The target is a DUF4123 domain-containing protein from Herbaspirillum, possibly one domain of it: MPSEIKYRLAQLRTATPQLRLYALVDGFHYHQHHEQALEESPSVRGLFIGTVDEHLAPSGPWLLDAESAPFDLVSHAALLETRVASVSWIITTMELDALAHALQSRMQMELPDGRLALLRLWDPRALASAARDFDETQRRYLFEGITEWLLLREGRRVRIGRHDAQDH

The starting design is a 79-residue minibinder: MKMRIEIERDDDSVKVTIHFPDGTKITGVGHRDDDDDDDEIIAIATVRLKDGREAERTIRVTERPNGSYIVDIIRIAER

Co-folded model of the target and the binder:
């Protein structure tokens, strides 16, 4: 876990002790860089598992409980973040399954004929663009229940909240 | 309560509209490309920033083999 993320979680926990920390990881880049596939466990969820995209799950988005997952998984995610835009961190009061369900739901869009489209929120570059470019109501939909979403961009830690002027 | 997306193709153009549950939308327009990126749609949307300025963003839609789509909203590289 990056020291900046640990410090930020501790700051936020002074007001909200029940906050939890998760890593959202691009499974394709994780496998490409570590030659190891992510697998589901009590602390890890594949966000394509149980969906129509299950066959793509190894290369899809993965959610790790950063405090209960095995140390090497969290360390590999932290290292991967420094190499390629593939990891972001979520601070929220939601439990793992609640957050997984929320992310699955918010990534999905329906076409008129019933087919699905997925908004690639697990790409930190696309996430940063959505946070900047969506209006307040659109951001509220995407970030509901999420206290902060953090990503690394060009060596800087970027923090995304529901409000950028009023709450921070 | 899900977002919806519409992709409207014409002979030489494409229009991509993303609808949010609150009724707001983002609309991009692009040209259809006949080359080796026919699985990819590029549409340019104008969005209003919170300071009132307008900016252009790329909506990239990539068709997967199973007929579903991946959607990216990307900042234009030069700002």
């Amino acid at each position: 876990m990056p020291s900046e993320i640990k410090y930020r979680l501790a700051q936020l926990r002074t007001a909200t002790p029940q906050l939890r920390l998760y890593a959202l990881v691009d499974g394709f880049h994780y496998h490409q860089h570590h030659e190891q596939a992510l697998e589901e466990s009590p602390s890890v969820r594949g966000l394509f598992i149980g969906t129509v995209d299950e066959h793509l799950a190894p290369s899809g988005p993965w959610l790790l409980d950063a405090e209960s997952a095995p140390f090497d998984l969290v360390s590999h995610a932290a290292l991967l973040e420094t190499r390629v835009a593939s990891v972001s961190w979520i601070i929220t009061t939601m439990e793992l399954d609640a957050l997984a369900h929320a992310l699955q739901s918010r990534m999905q869009m329906e076409l008129p004929d019933g087919r699905l489209a997925l908004l690639r929120l697990w790409d930190p570059r696309a996430l940063a663009s959505a946070a900047r470019d969506f209006d307040e109501t659109q951001r509220r939909y995407l970030f509901e229940g999420i206290t902060e979403w953090l990503l690394l961009r060009e060596g800087r830690r970027v923090r995304i909240g529901r409000h950028d002027a009023q709450d921070h | 309560m899900k977002m919806r997306i519409e992709i409207e193709r014409d002979d030489d153009s494409v229009k991509v509209t993303i609808h949010f549950p609150d009724g707001t939308k983002i609309t991009g327009v692009g040209h259809r490309d006949d080359d080796d990126d026919d699985d990819e749609i590029i549409a340019i949307a104008t969005v209003r920033l919170k300071d009132g300025r307008e900016a252009e963003r790329t909506i990239r839609v990539t068709e997967r083999p199973n007929g579903s789509y991946i959607v990216d909203i990307i900042r234009i590289a030069e700002r």

The site is a pair of target strands, running from Q108 to L119, and the helices beside them. The binder's first strand pairs its backbone with target E110, and its sixth with target L116, L118 and R120. Nearby lie the target's hydrophobic M109, L111, L119 and F134, bordered by charged residues such as D53, R115 and D133.

All structures and effects here come from a structure prediction model, and real binding may differ. Each trial alters the incumbent, the best design so far, and is compared with it.

Trial 1 combines F20I and I26L, and the result is a poorer predicted binder. F20, on the binder's second strand, lies against target F134 and Q138, while I26, on the third, also meets F134. I20 keeps only Q138, and L26 makes no lasting contact. Uncovering F134 is the likely cost, though the two changes cannot be separated. Neither is kept.

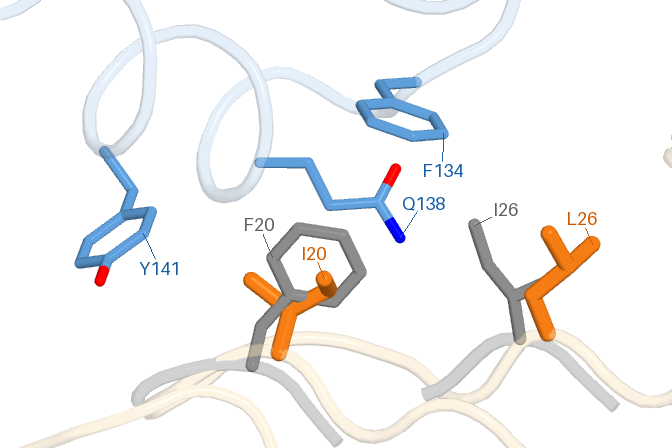
F20I and I26L beside target F134, Q138 and Y141, with old side chains gray, new ones orange and target residues blue. Each close-up shows one of several predicted models, with close polar atoms joined by dashes; the text counts only contacts that most of the models share.

In trial 2, F20Q alone is predicted to diminish binding greatly and is discarded. With a polar amide replacing the ring that rested on target F134 and Q138, the model cannot place the binder reliably. This patch probably needs a broad nonpolar face.

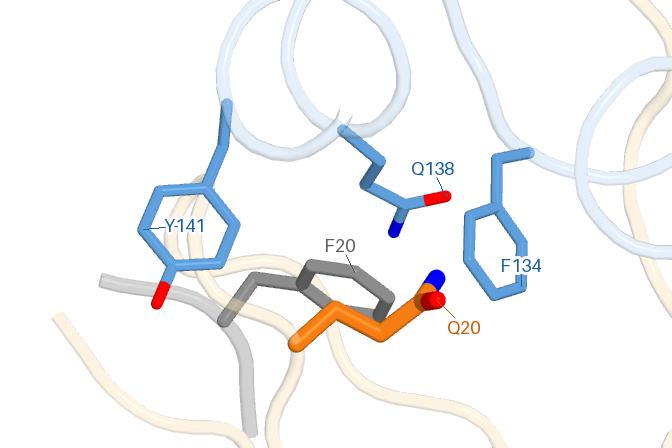
F20Q, overlaid on the incumbent's pose, with target F134, Q138 and Y141.

Trial 3 tests V47Y on the fourth strand and leaves predicted binding about level. Valine and tyrosine both lean on target D133, and the larger ring finds no new partner. V47 stays.

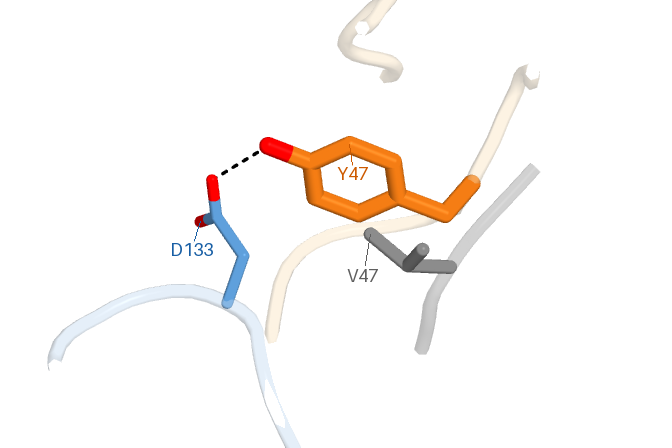
V47Y next to target D133.

K2V and I70Q, in trial 4, give a design that is inferior by the score. Near the binder's N-terminus, V2 trades a hydrogen bond to target Q108 for packing against E110. On the sixth strand, I70 spans target L118, R120 and W122, whereas Q70 reaches only R120. Binder Y69 also loses its hydrogen bond to target R115. The reduced nonpolar packing at 70 is a plausible cause, but is not isolated. Both changes are dropped.

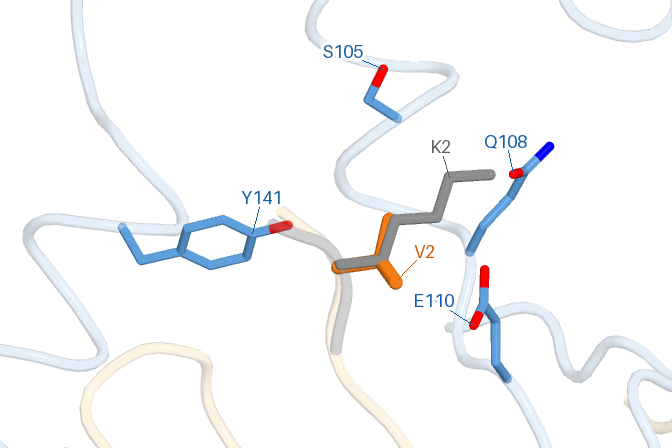
K2V with target S105, Q108, E110 and Y141.

Trial 5 makes R75Y, which is predicted to diminish binding. R75 sits in the binder's C-terminal loop near target R132 and R153, so removing its positive charge might seem helpful. Yet the tyrosine settles against nothing on the target. The contacts do not explain the loss, and the arginine remains.

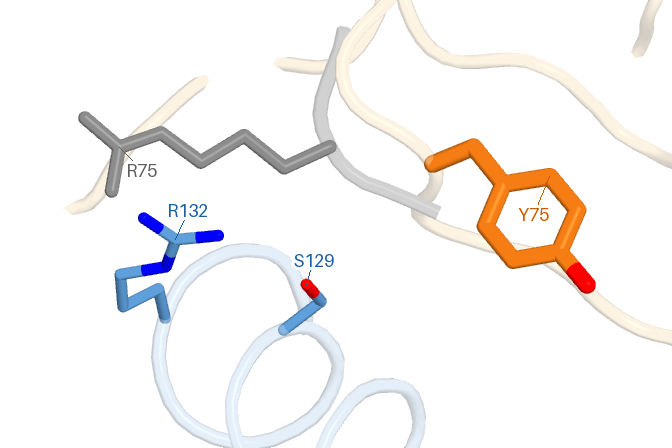
R75Y near target S129 and R132.

Trial 6 pairs I5L with E78D and yields a better predicted binder. On the first strand, L5 preserves the backbone pairing with target E110 and the packing on M109 and L111, and also touches A117. In the tail, E78 had no steady partner, but the shorter D78 forms a salt bridge with target R153 and rests against R125, to which it makes a backbone hydrogen bond. Binder I73 slips off target L119. Either change could account for the gain, and both enter the incumbent.

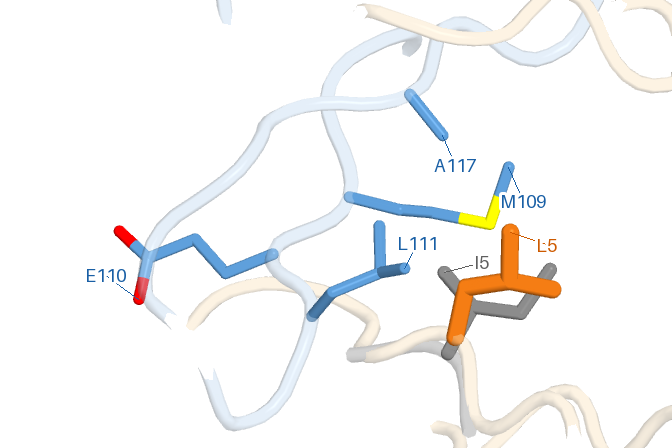
I5L among target M109, E110, L111 and A117.

With V47L, trial 7 is superior by the score, and leucine is carried forward. Its partner is still target D133. Leucine may fit that surface more closely than either valine or tyrosine, though the unchanged contact offers no clear explanation.

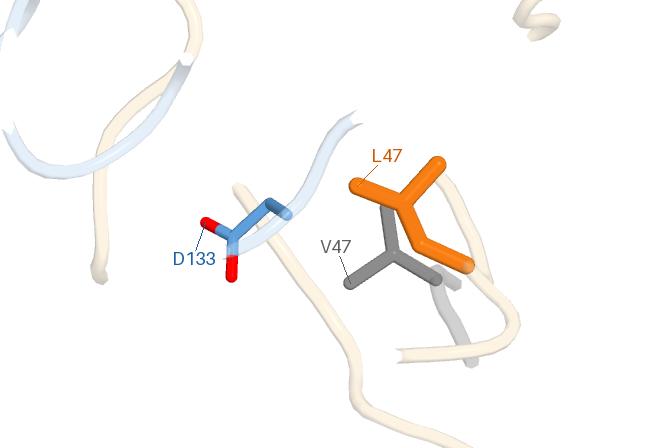
V47L against target D133.

Trial 8 introduces F20H and S68W, making a far poorer predicted binder with no dependable pose. Histidine puts a smaller, more polar ring where F20 meets target F134 and Q138. Tryptophan adds bulk to the loop before the sixth strand, where serine only grazes target D53 and L116. The histidine is suspect in light of F20Q, but crowding at 68 could also contribute. Neither is retained.

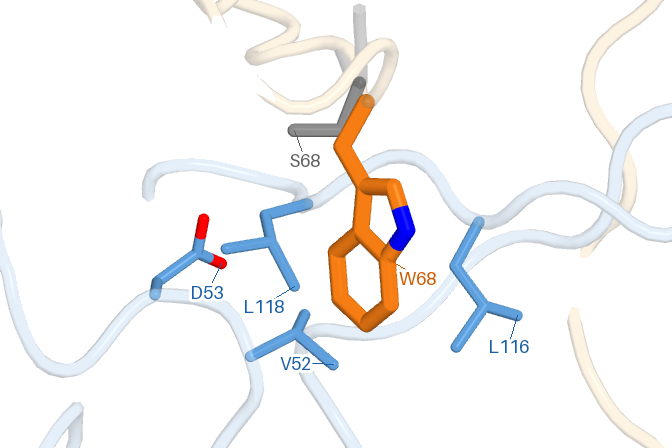
S68W with target V52, D53, L116 and L118.

L5Y, in trial 9, is predicted to diminish binding sharply, so L5 stays. Leucine nestles against target M109 and L111, but with tyrosine the model finds no convincing arrangement for the complex. A space that accepts isoleucine and leucine is probably too tight for a ring bearing a hydroxyl.

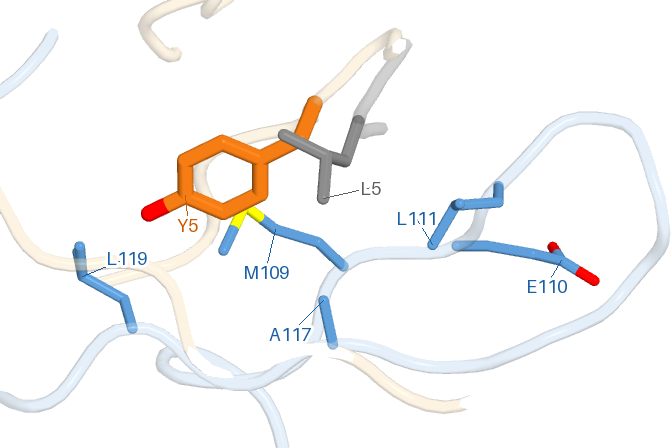
L5Y, overlaid on the incumbent's pose, among target M109, E110, L111, A117 and L119.

Trial 10, V29L, makes little difference to the score and is not adopted. This position on the third strand has no steady contact with the target as either residue, which fits a neutral result.

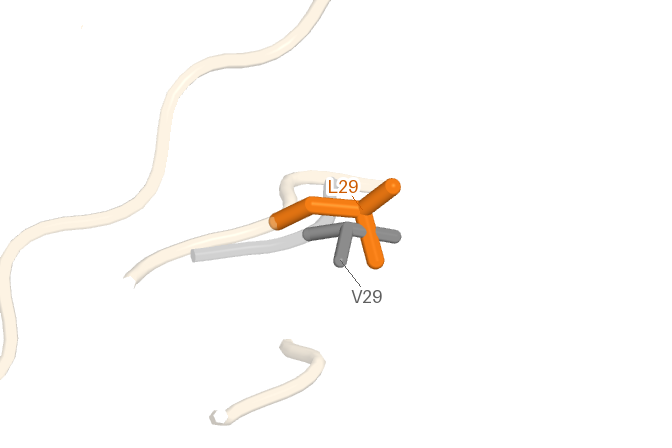
V29L, with no target residue close enough to be drawn.

In trial 11, V71I gives a poorer predicted binder. V71 lies midway along the sixth strand, packing on target M109 while its backbone pairs with L118 and R120. Isoleucine keeps all this and adds packing against A117, L118 and L119. More contact need not mean a better fit: the extra methyl group may crowd a space that valine already fills. Valine is retained.

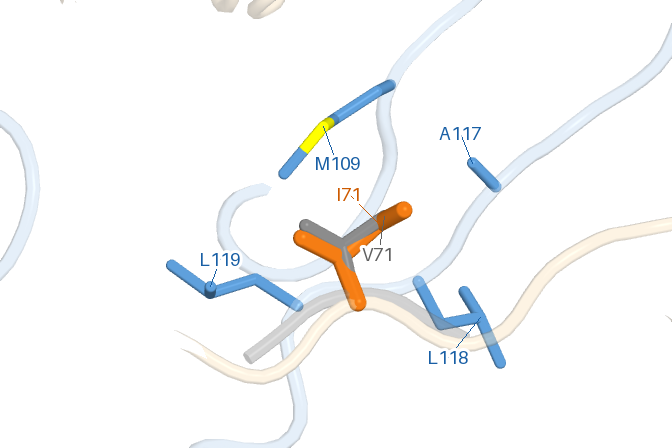
V71I among target M109, A117, L118 and L119.

Trial 12 puts V71W at the same position and is far inferior by the score. The tryptophan packs on target M109, L118 and L119, and its own backbone pairing survives. However, binder M3 loses both its backbone bond to target E110 and its contact with L119, and binder K2 lets go of target Q108. The bulky ring seems to displace the start of the first strand, consistent with limited room at 71. It is rejected.

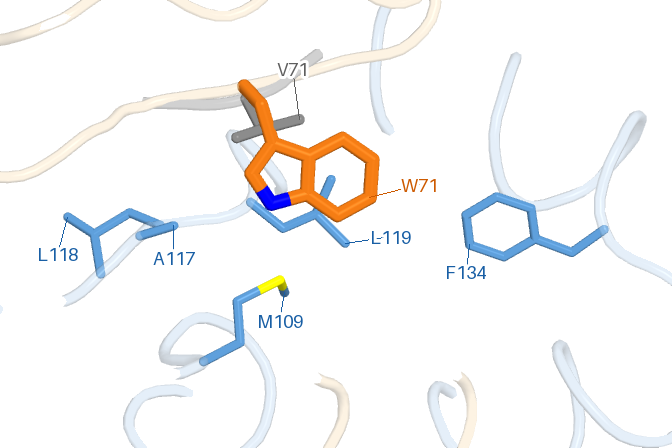
V71W with target M109, A117, L118, L119 and F134.

Trial 13 tries L47W, which is predicted to diminish binding. Like leucine, tryptophan rests on target D133, and it adds a hydrogen bond to that residue's backbone. The contacts do not account for the decline, but neither aromatic residue tried here has helped. L47 remains.

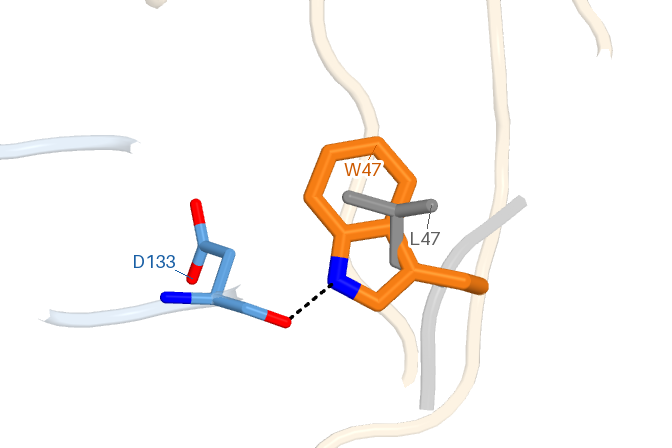
L47W beside target D133.

Y69W, in trial 14, is predicted to boost binding and joins the incumbent. At the start of the sixth strand, tryptophan gives up tyrosine's hydrogen bond to target R115 but keeps the packing on L111, R115 and A117 and the backbone pairing with L116 and L118. Its broader ring probably covers this surface better, including the arginine's long side chain. Elsewhere, binder K2 gains a salt bridge with target E110, and binder N66 shifts its hydrogen bonding from target D53 to H55.

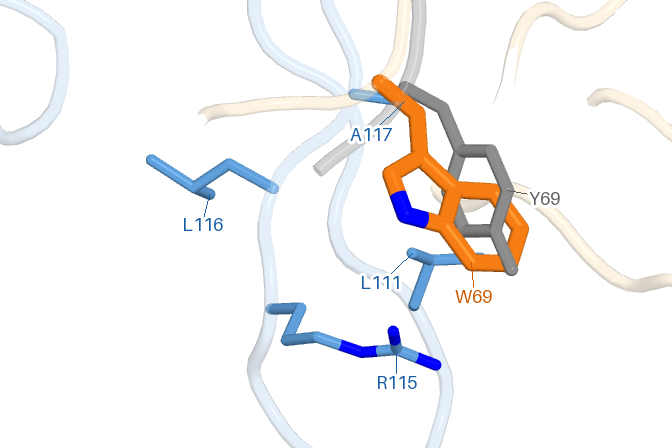
Y69W against target L111, R115, L116 and A117.

Trial 15 makes G67R, a much poorer predicted binder, and glycine stays. G67 sits in the loop before the sixth strand, brushing target D53, H55 and L56. Arginine finds no stable partner, even with an aspartate nearby, and the links from binder N66 to target H55 and from binder K2 to target E110 disappear. The turn may depend on backbone angles that glycine adopts most easily.

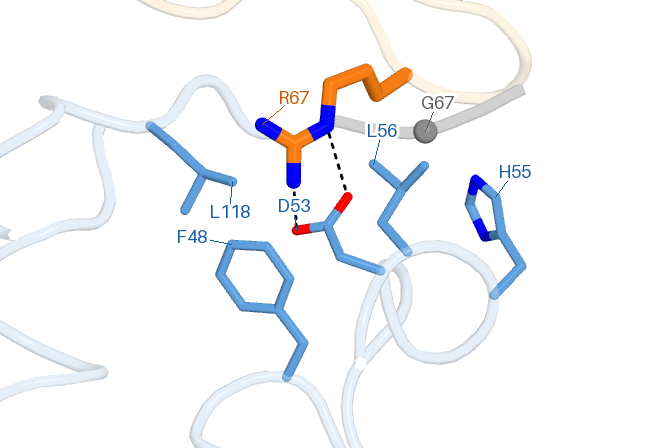
G67R near target D53, H55, L56 and L118.

Trial 16 combines K2I and L49N, and the pair is superior by the score. I2 gives up lysine's hydrogen bond to target Q108 and salt bridge with E110, and packs on Q108 and M109. On the fourth strand, N49 keeps leucine's contact with target D133 and adds R132, charged neighbors that should suit a polar amide. The surrounding packing also extends: binder F20 reaches target Y141, binder I26 reaches target Q138, and binder L47 reaches target F134. The credit cannot be divided, and both changes are carried forward.

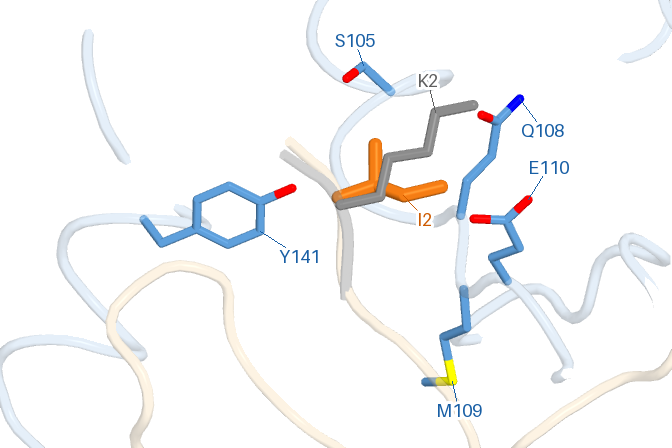
K2I with target S105, Q108, M109, E110 and Y141.

In trial 17, D72Q leaves predicted binding essentially unchanged. On the sixth strand, D72 forms a salt bridge with target R120 but sits near the like charge of D123. Glutamine still packs on R120, loses the salt bridge and hydrogen-bonds to D123. The lost attraction and relieved repulsion may roughly cancel. D72 is kept.

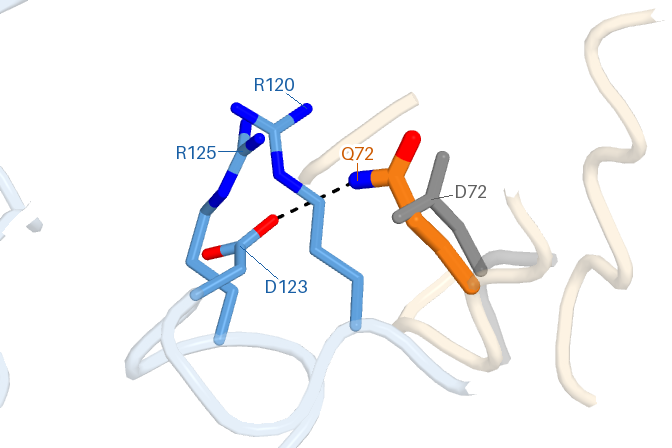
D72Q with target R120, D123 and R125.

Trial 18 brings together I18Y and R64E, which are predicted to diminish binding heavily. On the second strand, Y18 abandons isoleucine's contact with target M109 for F134. In the loop, R64 has a backbone hydrogen bond to target R115, whereas E64 only packs on L56. Binder F20, D22 and L47 also lose their respective contacts with target Y141, T137 and D133. The tyrosine may disturb the hydrophobic center, or the charge reversal may unsettle the loop near target D53. Both are discarded.

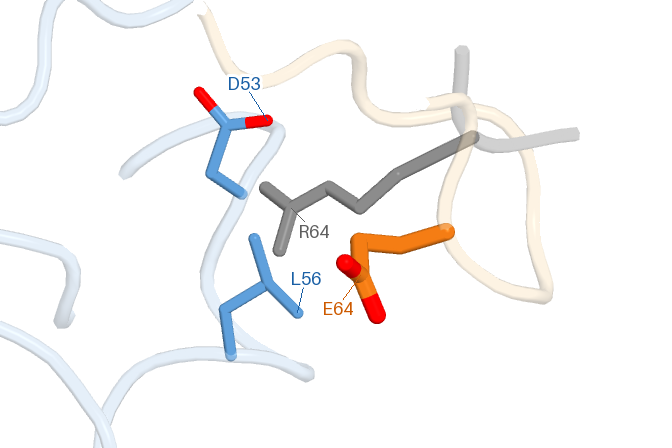
R64E near target D53 and L56.

The best design overall is the one from trial 16, carrying K2I, I5L, V47L, L49N, Y69W and E78D. It is a far better predicted binder than the start, and the model is confident of its interface: MIMRLEIERDDDSVKVTIHFPDGTKITGVGHRDDDDDDDEIIAIATLRNKDGREAERTIRVTERPNGSWIVDIIRIADR

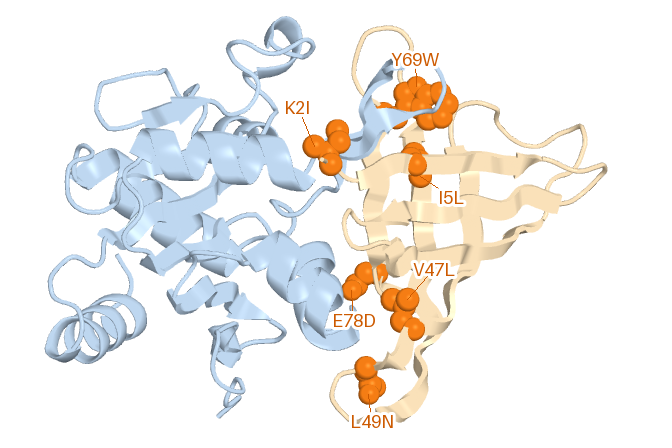
The whole final complex, with the target pale blue, the binder pale orange and side chains that differ from the start as orange spheres.

The predictions favor a binder that pairs with both target strands, through M3 and L5 on one side and W69 and V71 on the other, and covers the surface between them with closely fitted hydrophobic side chains. Around target M109 and L111, that means leucine at binder position 5 and valine at 71, supported by I2, M3 and I18. Position 69 suits a broad tryptophan ring against target L111, R115 and A117, and I70 supplies nonpolar packing on target L118 and W122.

Against the target's helices, the predictions favor phenylalanine at binder position 20, with I26 and L47 helping to cover target F134. At the rim, binder N49 by target R132 and D133 and binder D78 by target R153 are compatible polar choices, though neither was tested alone. Position 72 accepts aspartate or glutamine.

The changes to avoid, by these predictions, are a polar residue at 20, tyrosine at 5, enlarging V71, tryptophan at 47, arginine in place of G67 and tyrosine in place of R75. Bulk is favored only where the target appears to have room for it.